# Reading an antibody interface on a DUF1579 domain-containing protein, one substitution at a time

Start with an aspartate. It sits in a strand of the target, with a glycine on either side, so its negative charge stands out in a stretch of small and uncharged residues. Further along come an arginine, a lysine and a glutamate, and a second group of strands completes the site. A binder here has to deal with both charge and flat, featureless surface.

The target is a bacterial DUF1579 domain-containing protein, and the binder is an antibody Fv. Every structure and binding result below is a computer estimate, and none has been measured.

Target sequence: MNISSTATTISNSSDFLRLLIISLALVWQPAWASKASFSQFCEALNGHWQGDGAQRGQTPKELSLDAICSKDKRQLLLSVSEGARHPLSETWWFRDQDPSVGLWYFDGVTEERFQSFTLYHQGSGFSLLGEGQSGGRPALIQLLFEADNDGWLWRQNLHYLDEDSDSYQTYRAISLQPR

Starting binder, heavy chain (HC) and light chain (LC): VH: DVQLQESGPSLVKPSQTLSLTCSVTGDSKRAGYISWIRKFPGNRLEYMGYVGSRGLTVYNPSLKSRISITRDTSKNQYYLDLNSVTTEDTATYYCANADFDYWGQGTLVTVSA VL: DIVLTQSPATLSVTPGNSVSLSCRASQSVDDFLHWYQQKSHESPRLLIKFASELESGIPSRFSGSGSGTDFTLSINSVETEDFGMYFCQQQGVFRTTFGGGTKLEIK

A model of the two together, with the target as the first chain:
């Protein structure tokens, strides 16, 4: 299950602000989390990557990730491709929408989703936090990019708002090294 | 199809390092991702860890300070090292593919003075 | 960590009777829970995947149900070859866990 399988937009600005406040109260926040600029995120991910990916309930697969940061640093396009035979390619299109980051996602087959995020520094990497749904359940969504040697560990995390737990669950991770 | 076979010593002394090899033949795509699992005398299974085709490892947190899983791509072999063993590490050790639909036959390792 | 708790630890049954084995997860695993059988001196064998999907070659007397945190493996009309250990397993991201097991033995 991934972000692309859920209806994810918040339709009402006052509900969005209230949910965002609740989200920050329910989420573990590092003491020094600060907002990051989109251009820093864009430039850091730009490049050609190779690695492994795994989703909950699925076997790990070799994959490649090609990232293009636009020259104006306001768009980051990721193409994620698994294997060479019958590859499934998905598209992650991040756009700077100051003060937020918009994600337009395509799973490579039929599912298209929009998500809105707030972008933060986290350690030497980045965290995108937003609200959406997974399996029809409201959830906090985190895209966490952690530096890992010369590459990245990209974790895609959920925290369901209808549970008593305060912990995020990782539903997908992608380990990347420069190609 | 893929075939997996564990090999290594059947007896290890306390405080030593337990070292096992998983030899894999057959479909190389399925053989590129290997997990180690052990079964204790009380029939409890414990997932120990995983290594992928590019060297990504994930270890059981309870073993993280003592475990190392590695591979030799030229030999299609995968290695388990468990440091500082005690008698509580006595178990049958298995390797398995990522889908857990192919398992080795298992090898019993006894830790005894 | 996700902890899987299986009950009962031991279940005694007369062949021909039906049984149900329980697996409870410490947090939701959706339907990403699998069931294995292990007979004495054998490697584990996959029975049920994704909570309810019967693996090819497994007799139809085996069935699985549940989602989220509570899962059940059912065996209708237990046969003598069914005695042994039964484990549930959840498959997470790059990592998995197993339950403690239920021993099915002849009454």
């Amino acid at each position: 299950m991934n972000i692309s399988s859920t209806a994810t937009t918040i339709s009402n600005s006052s509900d969005f602000l209230r949910l965002l406040i609740i989200s920050l109260a329910l989420v573990w926040q590092p003491a020094w989390a600060s907002k990051a600029s989109f251009s820093q995120f864009c430039e850091a991910l730009n490049g050609h990557w190779q690695g492994d990916g795994a989703q909950r309930g699925q076997t790990p697969k070799e994959l490649s990730l090609d990232a293009i940061c636009s020259k104006d640093k306001r768009q980051l396009l990721l193409s994620v491709s698994e294997g060479a035979r019958h590859p499934l390619s998905e598209t992650w299109w991040f756009r700077d929408q100051d003060p937020s980051v918009g994600l337009w996602y395509f799973d490579g087959v039929t599912e298209e989703r929009f998500q809105s995020f707030t972008l933060y520094h986290q350690g030497s990497g980045f965290s995108l936090l937003g609200e959406g749904q997974s399996g029809g359940r409201p959830a906090l969504i985190q895209l966490l990019f952690e530096a890992d040697n010369d590459g990245w560990l990209w974790r895609q995390n959920l925290h369901y708002l209808d549970e008593d737990s305060d912990s995020y669950q990782t539903y997908r991770a992608i380990s990347l090294q420069p190609r | 199809d893929v075939q997996l076979q564990e090999s290594g010593p059947s007896l290890v002394k306390p405080s030593q390092t337990l070292s096992l090899t998983c030899s894999v033949t057959g479909d190389s795509k399925r053989a590129g991702y290997i997990s180690w699992i052990r079964k204790f005398p009380g029939n409890r299974l414990e997932y120990m860890g995983y290594v992928g085709s590019r060297g990504l490892t994930v270890y059981n947190p309870s073993l993280k300070s003592r475990i190392s899983i590695t591979r030799d791509t030229s030999k299609n072999q995968y290695y388990l090292d468990l440091n500082s063993v005690t008698t509580e590490d006595t178990a049958t050790y298995y390797c398995a593919n990522a889908d857990f639909d192919y398992w080795g036959q298992g090898t019993l390792v006894t830790v005894s003075a | 960590d996700i902890v899987l708790t299986q009950s009962p630890a031991t279940l005694s049954v007369t062949p021909g009777n039906s049984v149900s084995l329980s697996c409870r997860a410490s947090q939701s695993v959706d339907d990403f829970l699998h069931w294995y059988q292990q007979k004495s001196h054998e490697s584990p064998r996959l029975l049920i995947k994704f909570a309810s999907e019967l693996e090819s070659g497994i007799p139809s007397r085996f069935s699985g149900s549940g989602s989220g945190t509570d899962f059940t493996l059912s065996i209708n009309s237990v046969e003598t070859e069914d005695f042994g250990m039964y484990f549930c397993q959840q498959q997470g991201v790059f990592r998995t866990t197993f339950g403690g097991g239920t021993k099915l033995e002849i009454k």

Numbering runs sequentially along each chain, so it won't match the usual antibody schemes. The aspartate is Asp52. The starting binder can't be placed on the target with any confidence, so its contacts are unknown at first. Each step is compared with the best design so far.

## 1. HC Tyr33 to Thr, HC Arg54 to Gly, HC Leu56 to Tyr

Tyr33 is in CDR-H1, and Arg54 and Leu56 are in CDR-H2. None has a reliable modelled contact to lose. The three substitutions replace an aromatic ring with a small polar side chain, remove a positive charge, and swap an aliphatic side chain for an aromatic one.

The predicted effect of this trio on binding is negative, so the starting design stays. The new side chains can't be placed reliably either, so contacts explain nothing here, and the three can't be told apart.

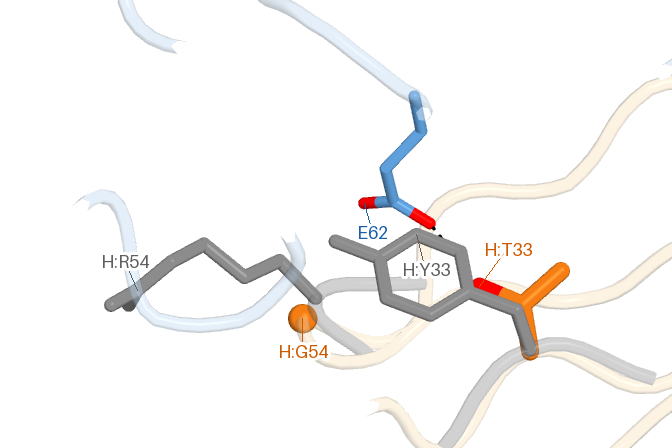
HC Tyr33 to Thr and HC Arg54 to Gly near target Glu62, with old side chains in gray, new ones in orange and target residues in blue. Throughout, dashed lines are the polar contacts of just the one model drawn; the text follows the consensus of the predictions, so the two can differ.

## 2. LC Gly92 to Trp

Gly92 is in CDR-L3. It has no side chain, and its position against the target is uncertain. Tryptophan is the largest side chain available.

With LC Gly92 to Trp in place, predicted binding falls, and the substitution is dropped. Trp92 has no dependable placement. Its bulk may be hard to accommodate, but the contacts can't confirm that.

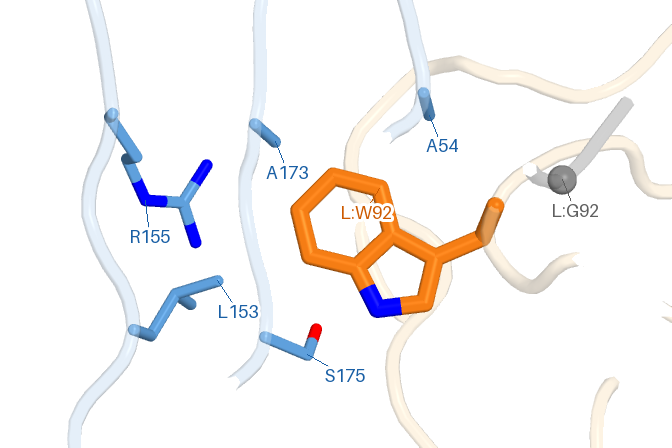
LC Gly92 to Trp, shown with target residues Ala54, Leu153, Arg155, Ala173 and Ser175.

## 3. HC Tyr33 to Phe

This step returns to Tyr33 in CDR-H1, still without a trustworthy contact. Phenylalanine keeps the ring and loses the hydroxyl.

In our computational screen, HC Tyr33 to Phe is predicted to strengthen binding, by a large margin. It becomes the best design so far. Phe33 now lies against target Asp52, Pro60 and Lys61. A nonpolar ring probably suits the proline, but with no reliable "before" picture, the size of the gain goes unexplained.

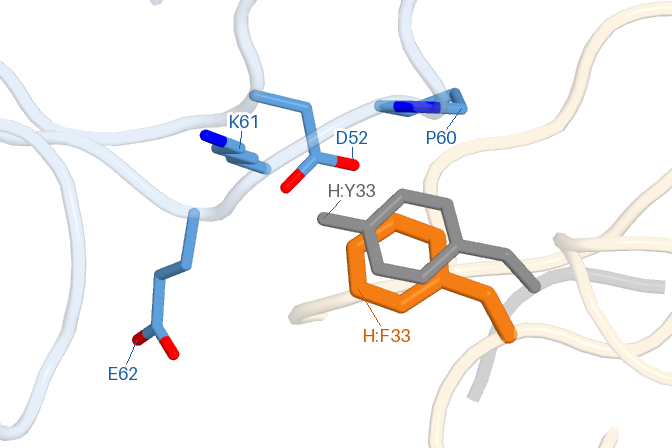
HC Tyr33 to Phe beside target residues Asp52, Pro60, Lys61 and Glu62.

## 4. HC Arg54 to Lys, HC Leu56 to Phe, HC Asp99 to Glu

Now there are contacts to compare. In CDR-H2, Arg54 rests on target Gln50, and Leu56 touches Asp52 and Ser175. In CDR-H3, Asp99 only grazes Thr59. Two of the substitutions keep their charge, and the third turns an aliphatic side chain into an aromatic one.

Now, when it comes to these three together, predicted binding to the target gets better, and all three are carried forward. Lys54 still rests on Gln50, Phe56 keeps Ser175 but not Asp52, and Glu99 reaches Thr59 more firmly while neighboring HC Ala98 loses its contact there. The longer Glu99 probably explains that reach, but the gain can't be assigned to any one substitution.

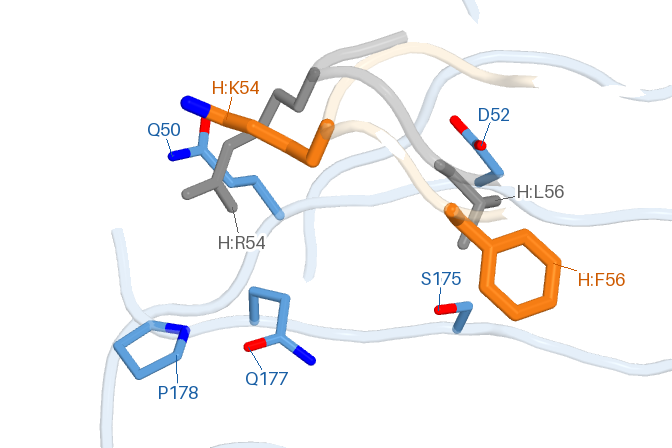
HC Arg54 to Lys and HC Leu56 to Phe near target residues Gln50, Asp52, Ser175, Gln177 and Pro178.

## 5. HC Val58 to Gln

Val58, at the far end of CDR-H2, has no lasting contact with the target. Glutamine is longer and polar.

HC Val58 to Gln on the target: probable improvement, according to the model. It joins the best design so far. Gln58 hydrogen-bonds to target Ser175, a polar pairing that valine's side chain can't make, which likely helps. The loop changes too: Phe56 gains Gln50 and Gly51, Lys54 leaves Gln50, and Ser53 trades its hydrogen bonds with Asp52 for one with Glu62.

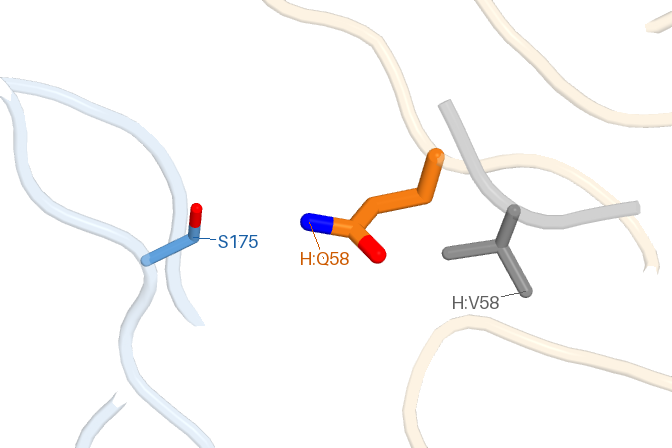
HC Val58 to Gln and target Ser175.

## 6. HC Phe33 to Ala

Phe33 lies against target Asp52, Pro60, Lys61 and Glu62. Alanine cuts the side chain back to a single methyl group.

Once HC Phe33 to Ala is introduced, the binder becomes a far weaker binder, by prediction. Phe33 stays. The model loses its confident placement of this residue, which fits the idea that the ring supplies contact area a methyl group can't replace.

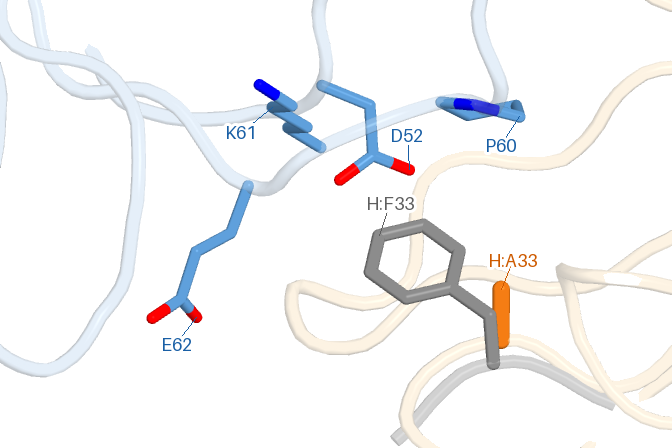
HC Phe33 to Ala, laid onto the earlier pose, with target residues Asp52, Pro60, Lys61 and Glu62.

## 7. HC Phe33 to Tyr, HC Ser53 to Pro

Phe33 has the same four neighbors as before, and Ser53 in CDR-H2 hydrogen-bonds to target Glu62. The first substitution restores the original tyrosine, now in a changed CDR-H2 setting. The second replaces a small polar side chain with a rigid, nonpolar one.

The predicted effect of the pair on binding is positive, and both are kept. Tyr33 still lies against Asp52, Pro60 and Lys61, and now hydrogen-bonds to Asp52 and to the backbone of Glu62. Pro53 touches Glu62 without a hydrogen bond, and LC Phe94 loses Pro60. The tyrosine hydroxyl probably contributes, but the proline arrived with it, so the credit stays shared.

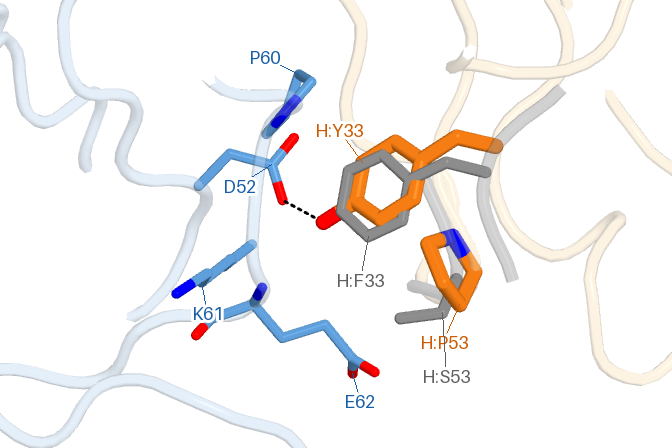
HC Phe33 to Tyr and HC Ser53 to Pro near target residues Asp52, Pro60, Lys61 and Glu62.

## 8. HC Phe56 to Tyr, LC Gln91 to Leu

Phe56 rests on target Gln50, Gly51 and Gln177. In CDR-L3, Gln91 pairs backbone to backbone with Gly57 and also touches Gln58. The heavy-chain substitution adds a hydroxyl, and the light-chain one removes a polar group.

With both in place, predicted binding falls steeply, and neither is kept. Neither new residue can be placed reliably. The contacts don't show which one does the damage.

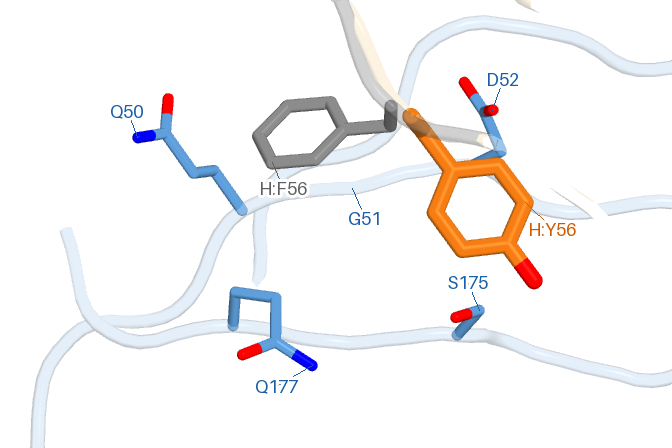
HC Phe56 to Tyr, laid onto the earlier pose, with target residues Gln50, Gly51, Asp52, Ser175 and Gln177.

## 9. HC Tyr50 to His

Tyr50 opens CDR-H2. It hydrogen-bonds to target Asp52 and lies against Asp52 and Pro60. Histidine is also aromatic and polar, but smaller.

In our computational screen, HC Tyr50 to His is predicted to weaken binding, and by a lot. Tyr50 stays. His50 has no dependable placement, and its smaller ring probably can't cover both neighbors as tyrosine does.

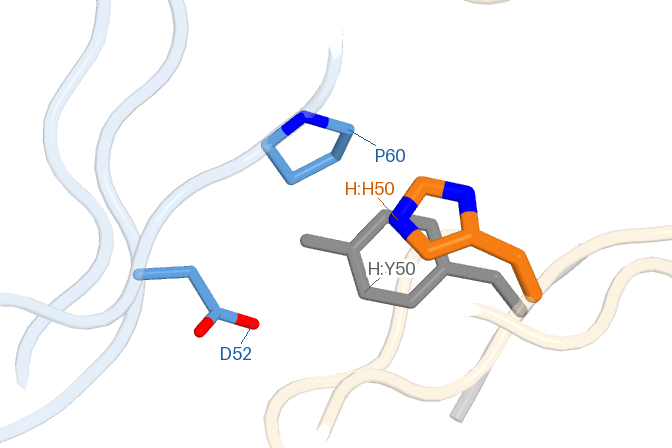
HC Tyr50 to His, laid onto the earlier pose, with target residues Asp52 and Pro60.

## 10. HC Phe56 to Arg

Phe56 still rests on Gln50, Gly51 and Gln177. Arginine brings a positive charge close to two target acids, Asp52 and Glu62.

Now, when it comes to HC Phe56 to Arg, predicted binding to the target gets worse, and Phe56 stays. Arg56 does form salt bridges with Asp52 and Glu62, plus a hydrogen bond to the backbone of Gly51. But Tyr50 loses its contacts with Asp52, and Gln58 loses its hydrogen bond to Ser175, while LC Val93 picks up Gln55. The new charge pairs probably don't repay those losses.

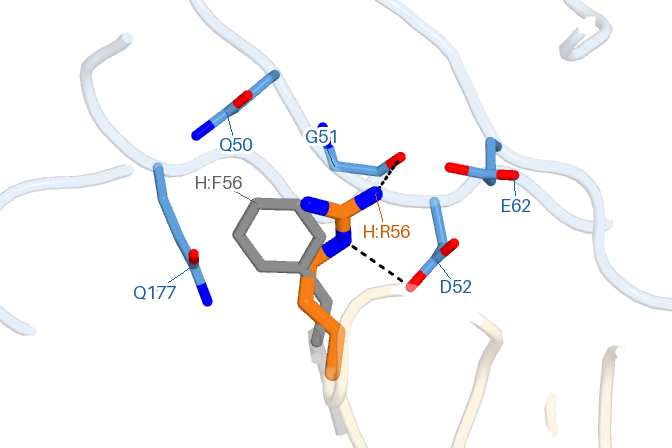
HC Phe56 to Arg near target residues Gln50, Gly51, Asp52, Glu62 and Gln177.

## 11. LC Phe94 to Asn

Phe94 in CDR-L3 spans two parts of the site: Asp52, Gly53 and Ala54 on one side, and Ala173, Ile174 and Ser175 on the other. Asparagine is smaller and polar.

LC Phe94 to Asn on the target: probable impairment, and a large one in the model. Phe94 stays. Asn94 has no reliable placement. A small polar side chain is probably a poor substitute for a broad ring over alanines and an isoleucine.

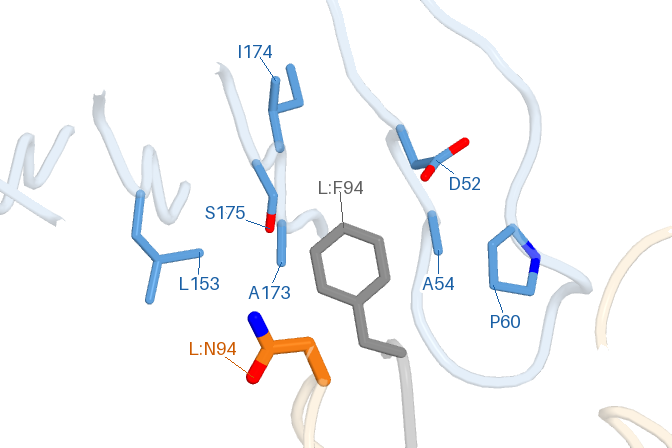
LC Phe94 to Asn near target residues Asp52, Ala54, Pro60, Leu153, Ala173, Ile174 and Ser175.

## 12. HC Pro53 to Val, HC Phe56 to Pro, LC Phe32 to Ile

Pro53 touches target Glu62, Phe56 rests on Gln50, Gly51 and Gln177, and Phe32 in CDR-L1 lies against Arg56 and Gly57. All three substitutions stay nonpolar, and two of them give up a ring.

Once the three are introduced, the binder becomes a weaker binder, by prediction, and none is kept. Ile32 holds the same two neighbors. Val53 keeps Glu62 and adds a backbone hydrogen bond to Asp52, while Pro56 moves to Ser175 and Leu176. Tyr50 loses Asp52, and Lys54 swaps its salt bridge with Glu62 for looser contacts and a backbone hydrogen bond to Asp52. Those losses may matter, but no single substitution can be blamed.

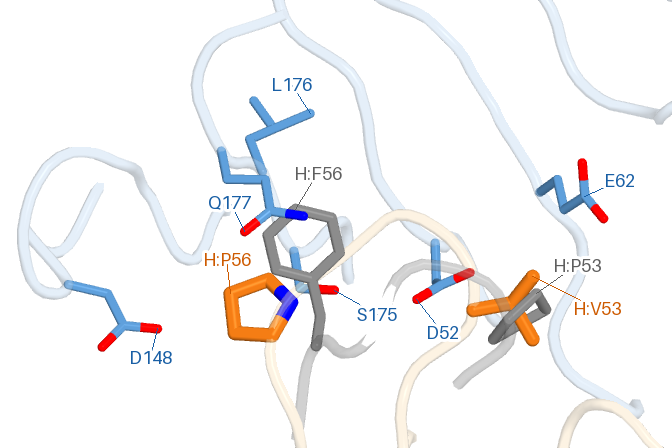
HC Phe56 to Pro and HC Pro53 to Val near target residues Asp52, Glu62, Asp148, Ser175, Leu176 and Gln177.

## 13. LC Ser28 to Asp

Ser28 in CDR-L1 uses its backbone to hydrogen-bond to target Arg56. Aspartate puts a negative charge near that arginine.

The predicted effect of LC Ser28 to Asp on binding is neutral, so Ser28 stays. The backbone hydrogen bond is unchanged, and the model shows no salt bridge from the new acid, which probably explains the lack of gain.

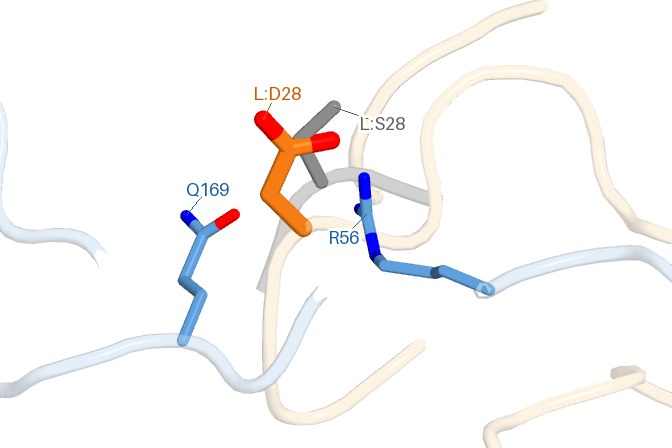
LC Ser28 to Asp near target residues Arg56 and Gln169.

## 14. LC Phe94 to His

Phe94 has the same six neighbors as in step 11. Histidine keeps an aromatic ring, but a smaller and more polar one.

With LC Phe94 to His in place, predicted binding falls sharply, and Phe94 stays. His94 can't be placed with confidence. Like asparagine, it is smaller and more polar than phenylalanine, and probably suits this largely nonpolar patch poorly.

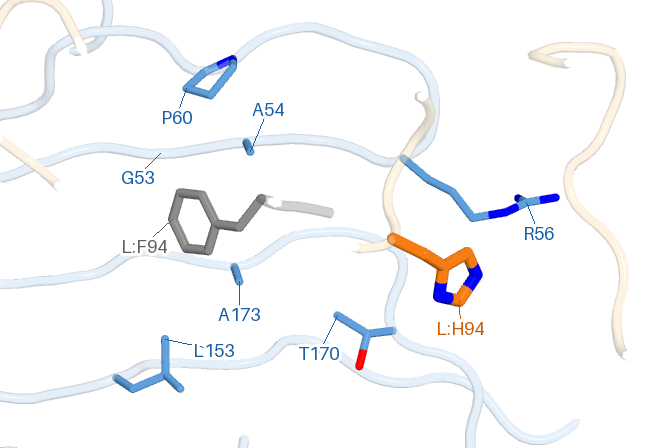
LC Phe94 to His, laid onto the earlier pose, with target residues Gly53, Ala54, Arg56, Pro60, Leu153, Thr170 and Ala173.

## 15. HC Tyr50 to Phe

Tyr50 hydrogen-bonds to Asp52 and lies against Asp52 and Pro60. Phenylalanine removes only the hydroxyl.

In our computational screen, HC Tyr50 to Phe is predicted to weaken binding, and Tyr50 stays. Phe50 keeps Pro60 but loses Asp52 altogether. Tyr33 gains a hydrogen bond to the backbone of Lys61, and LC Val93 gains Gln55, yet neither makes up the difference. The lost polar contact with Asp52 is the likely reason.

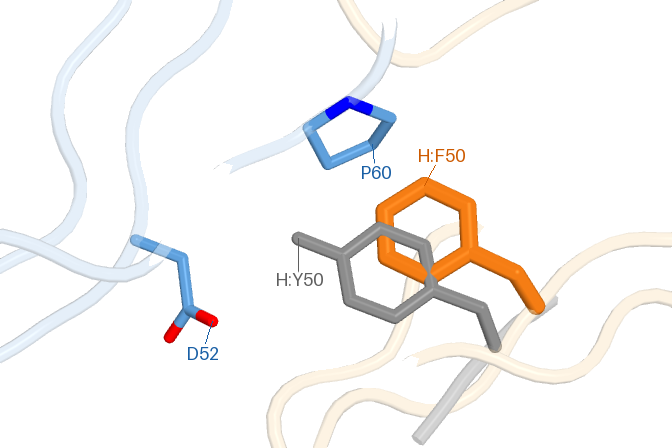
HC Tyr50 to Phe near target residues Asp52 and Pro60.

## 16. HC Glu99 to Ser

Glu99 in CDR-H3 rests on target Thr59. Serine is shorter and uncharged.

Now, when it comes to HC Glu99 to Ser, predicted binding to the target stays about where it was, so Glu99 remains. Ser99 makes only slight contact with Thr59. That contact probably carries little weight.

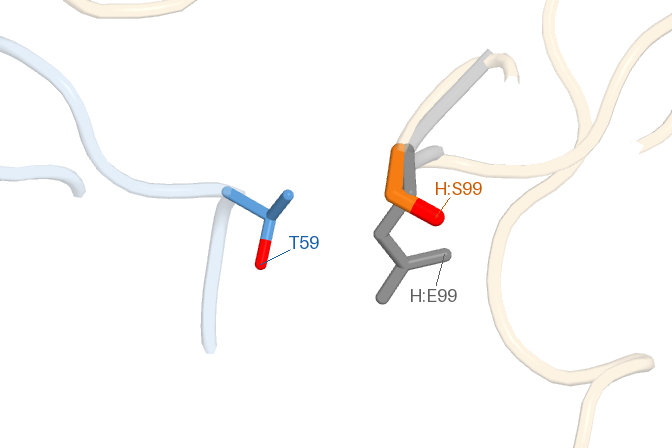
HC Glu99 to Ser beside target Thr59.

## The design that comes out on top

The best design overall is the one reached at step 7, predicted to bind far better than the starting binder. It differs from the start by Pro53, Lys54, Phe56, Gln58 and Glu99, all in HC. Tyr33 is back to its original identity.

Final binder: VH: DVQLQESGPSLVKPSQTLSLTCSVTGDSKRAGYISWIRKFPGNRLEYMGYVGPKGFTQYNPSLKSRISITRDTSKNQYYLDLNSVTTEDTATYYCANAEFDYWGQGTLVTVSA VL: DIVLTQSPATLSVTPGNSVSLSCRASQSVDDFLHWYQQKSHESPRLLIKFASELESGIPSRFSGSGSGTDFTLSINSVETEDFGMYFCQQQGVFRTTFGGGTKLEIK

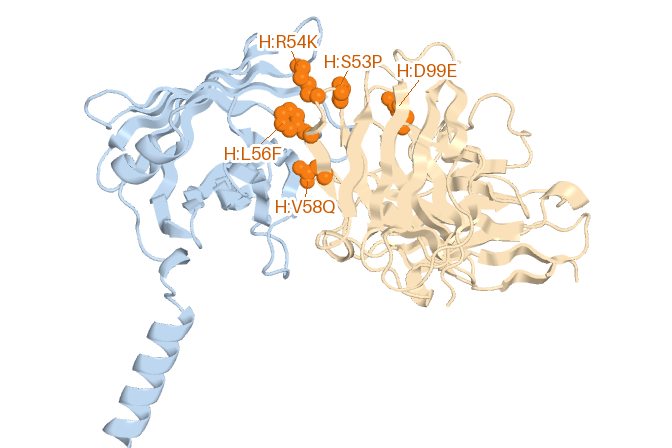
The whole final complex, with the target in pale blue, the binder in pale orange, and side chains that differ from the start as orange spheres.

## What this target wants from a binder

The predictions favor aromatic side chains that also handle Asp52. HC Tyr50 is the clearest case: both phenylalanine and histidine cost predicted binding there. HC33 wants a large ring, since alanine is heavily penalized. Whether that ring should carry a hydroxyl depends on the setting, because phenylalanine wins early and tyrosine returns later alongside Pro53.

LC Phe94 should stay a large, nonpolar ring over Ala54, Ala173 and Ile174, as two smaller, polar replacements both fail badly in the model. HC Phe56 also looks worth keeping. Arginine alone weakens predicted binding despite new salt bridges, while the tyrosine and proline results are clouded by accompanying substitutions.

At HC58, the predictions favor a polar side chain that can reach Ser175. Lys54 forms a salt bridge with Glu62 in the final model, though its own contribution was never isolated. The same holds for Pro53. LC28 and HC99 tolerate change, so they offer little to gain from the substitutions tried. LC Asp30, which pairs with Arg56, and LC Val93, which touches both halves of the site, were never varied, so their importance is only suggested by their contacts.

What to avoid, on these predictions, is shrinking the central rings, putting polar groups over the nonpolar patch, or adding a charge near Asp52 that disturbs Tyr50.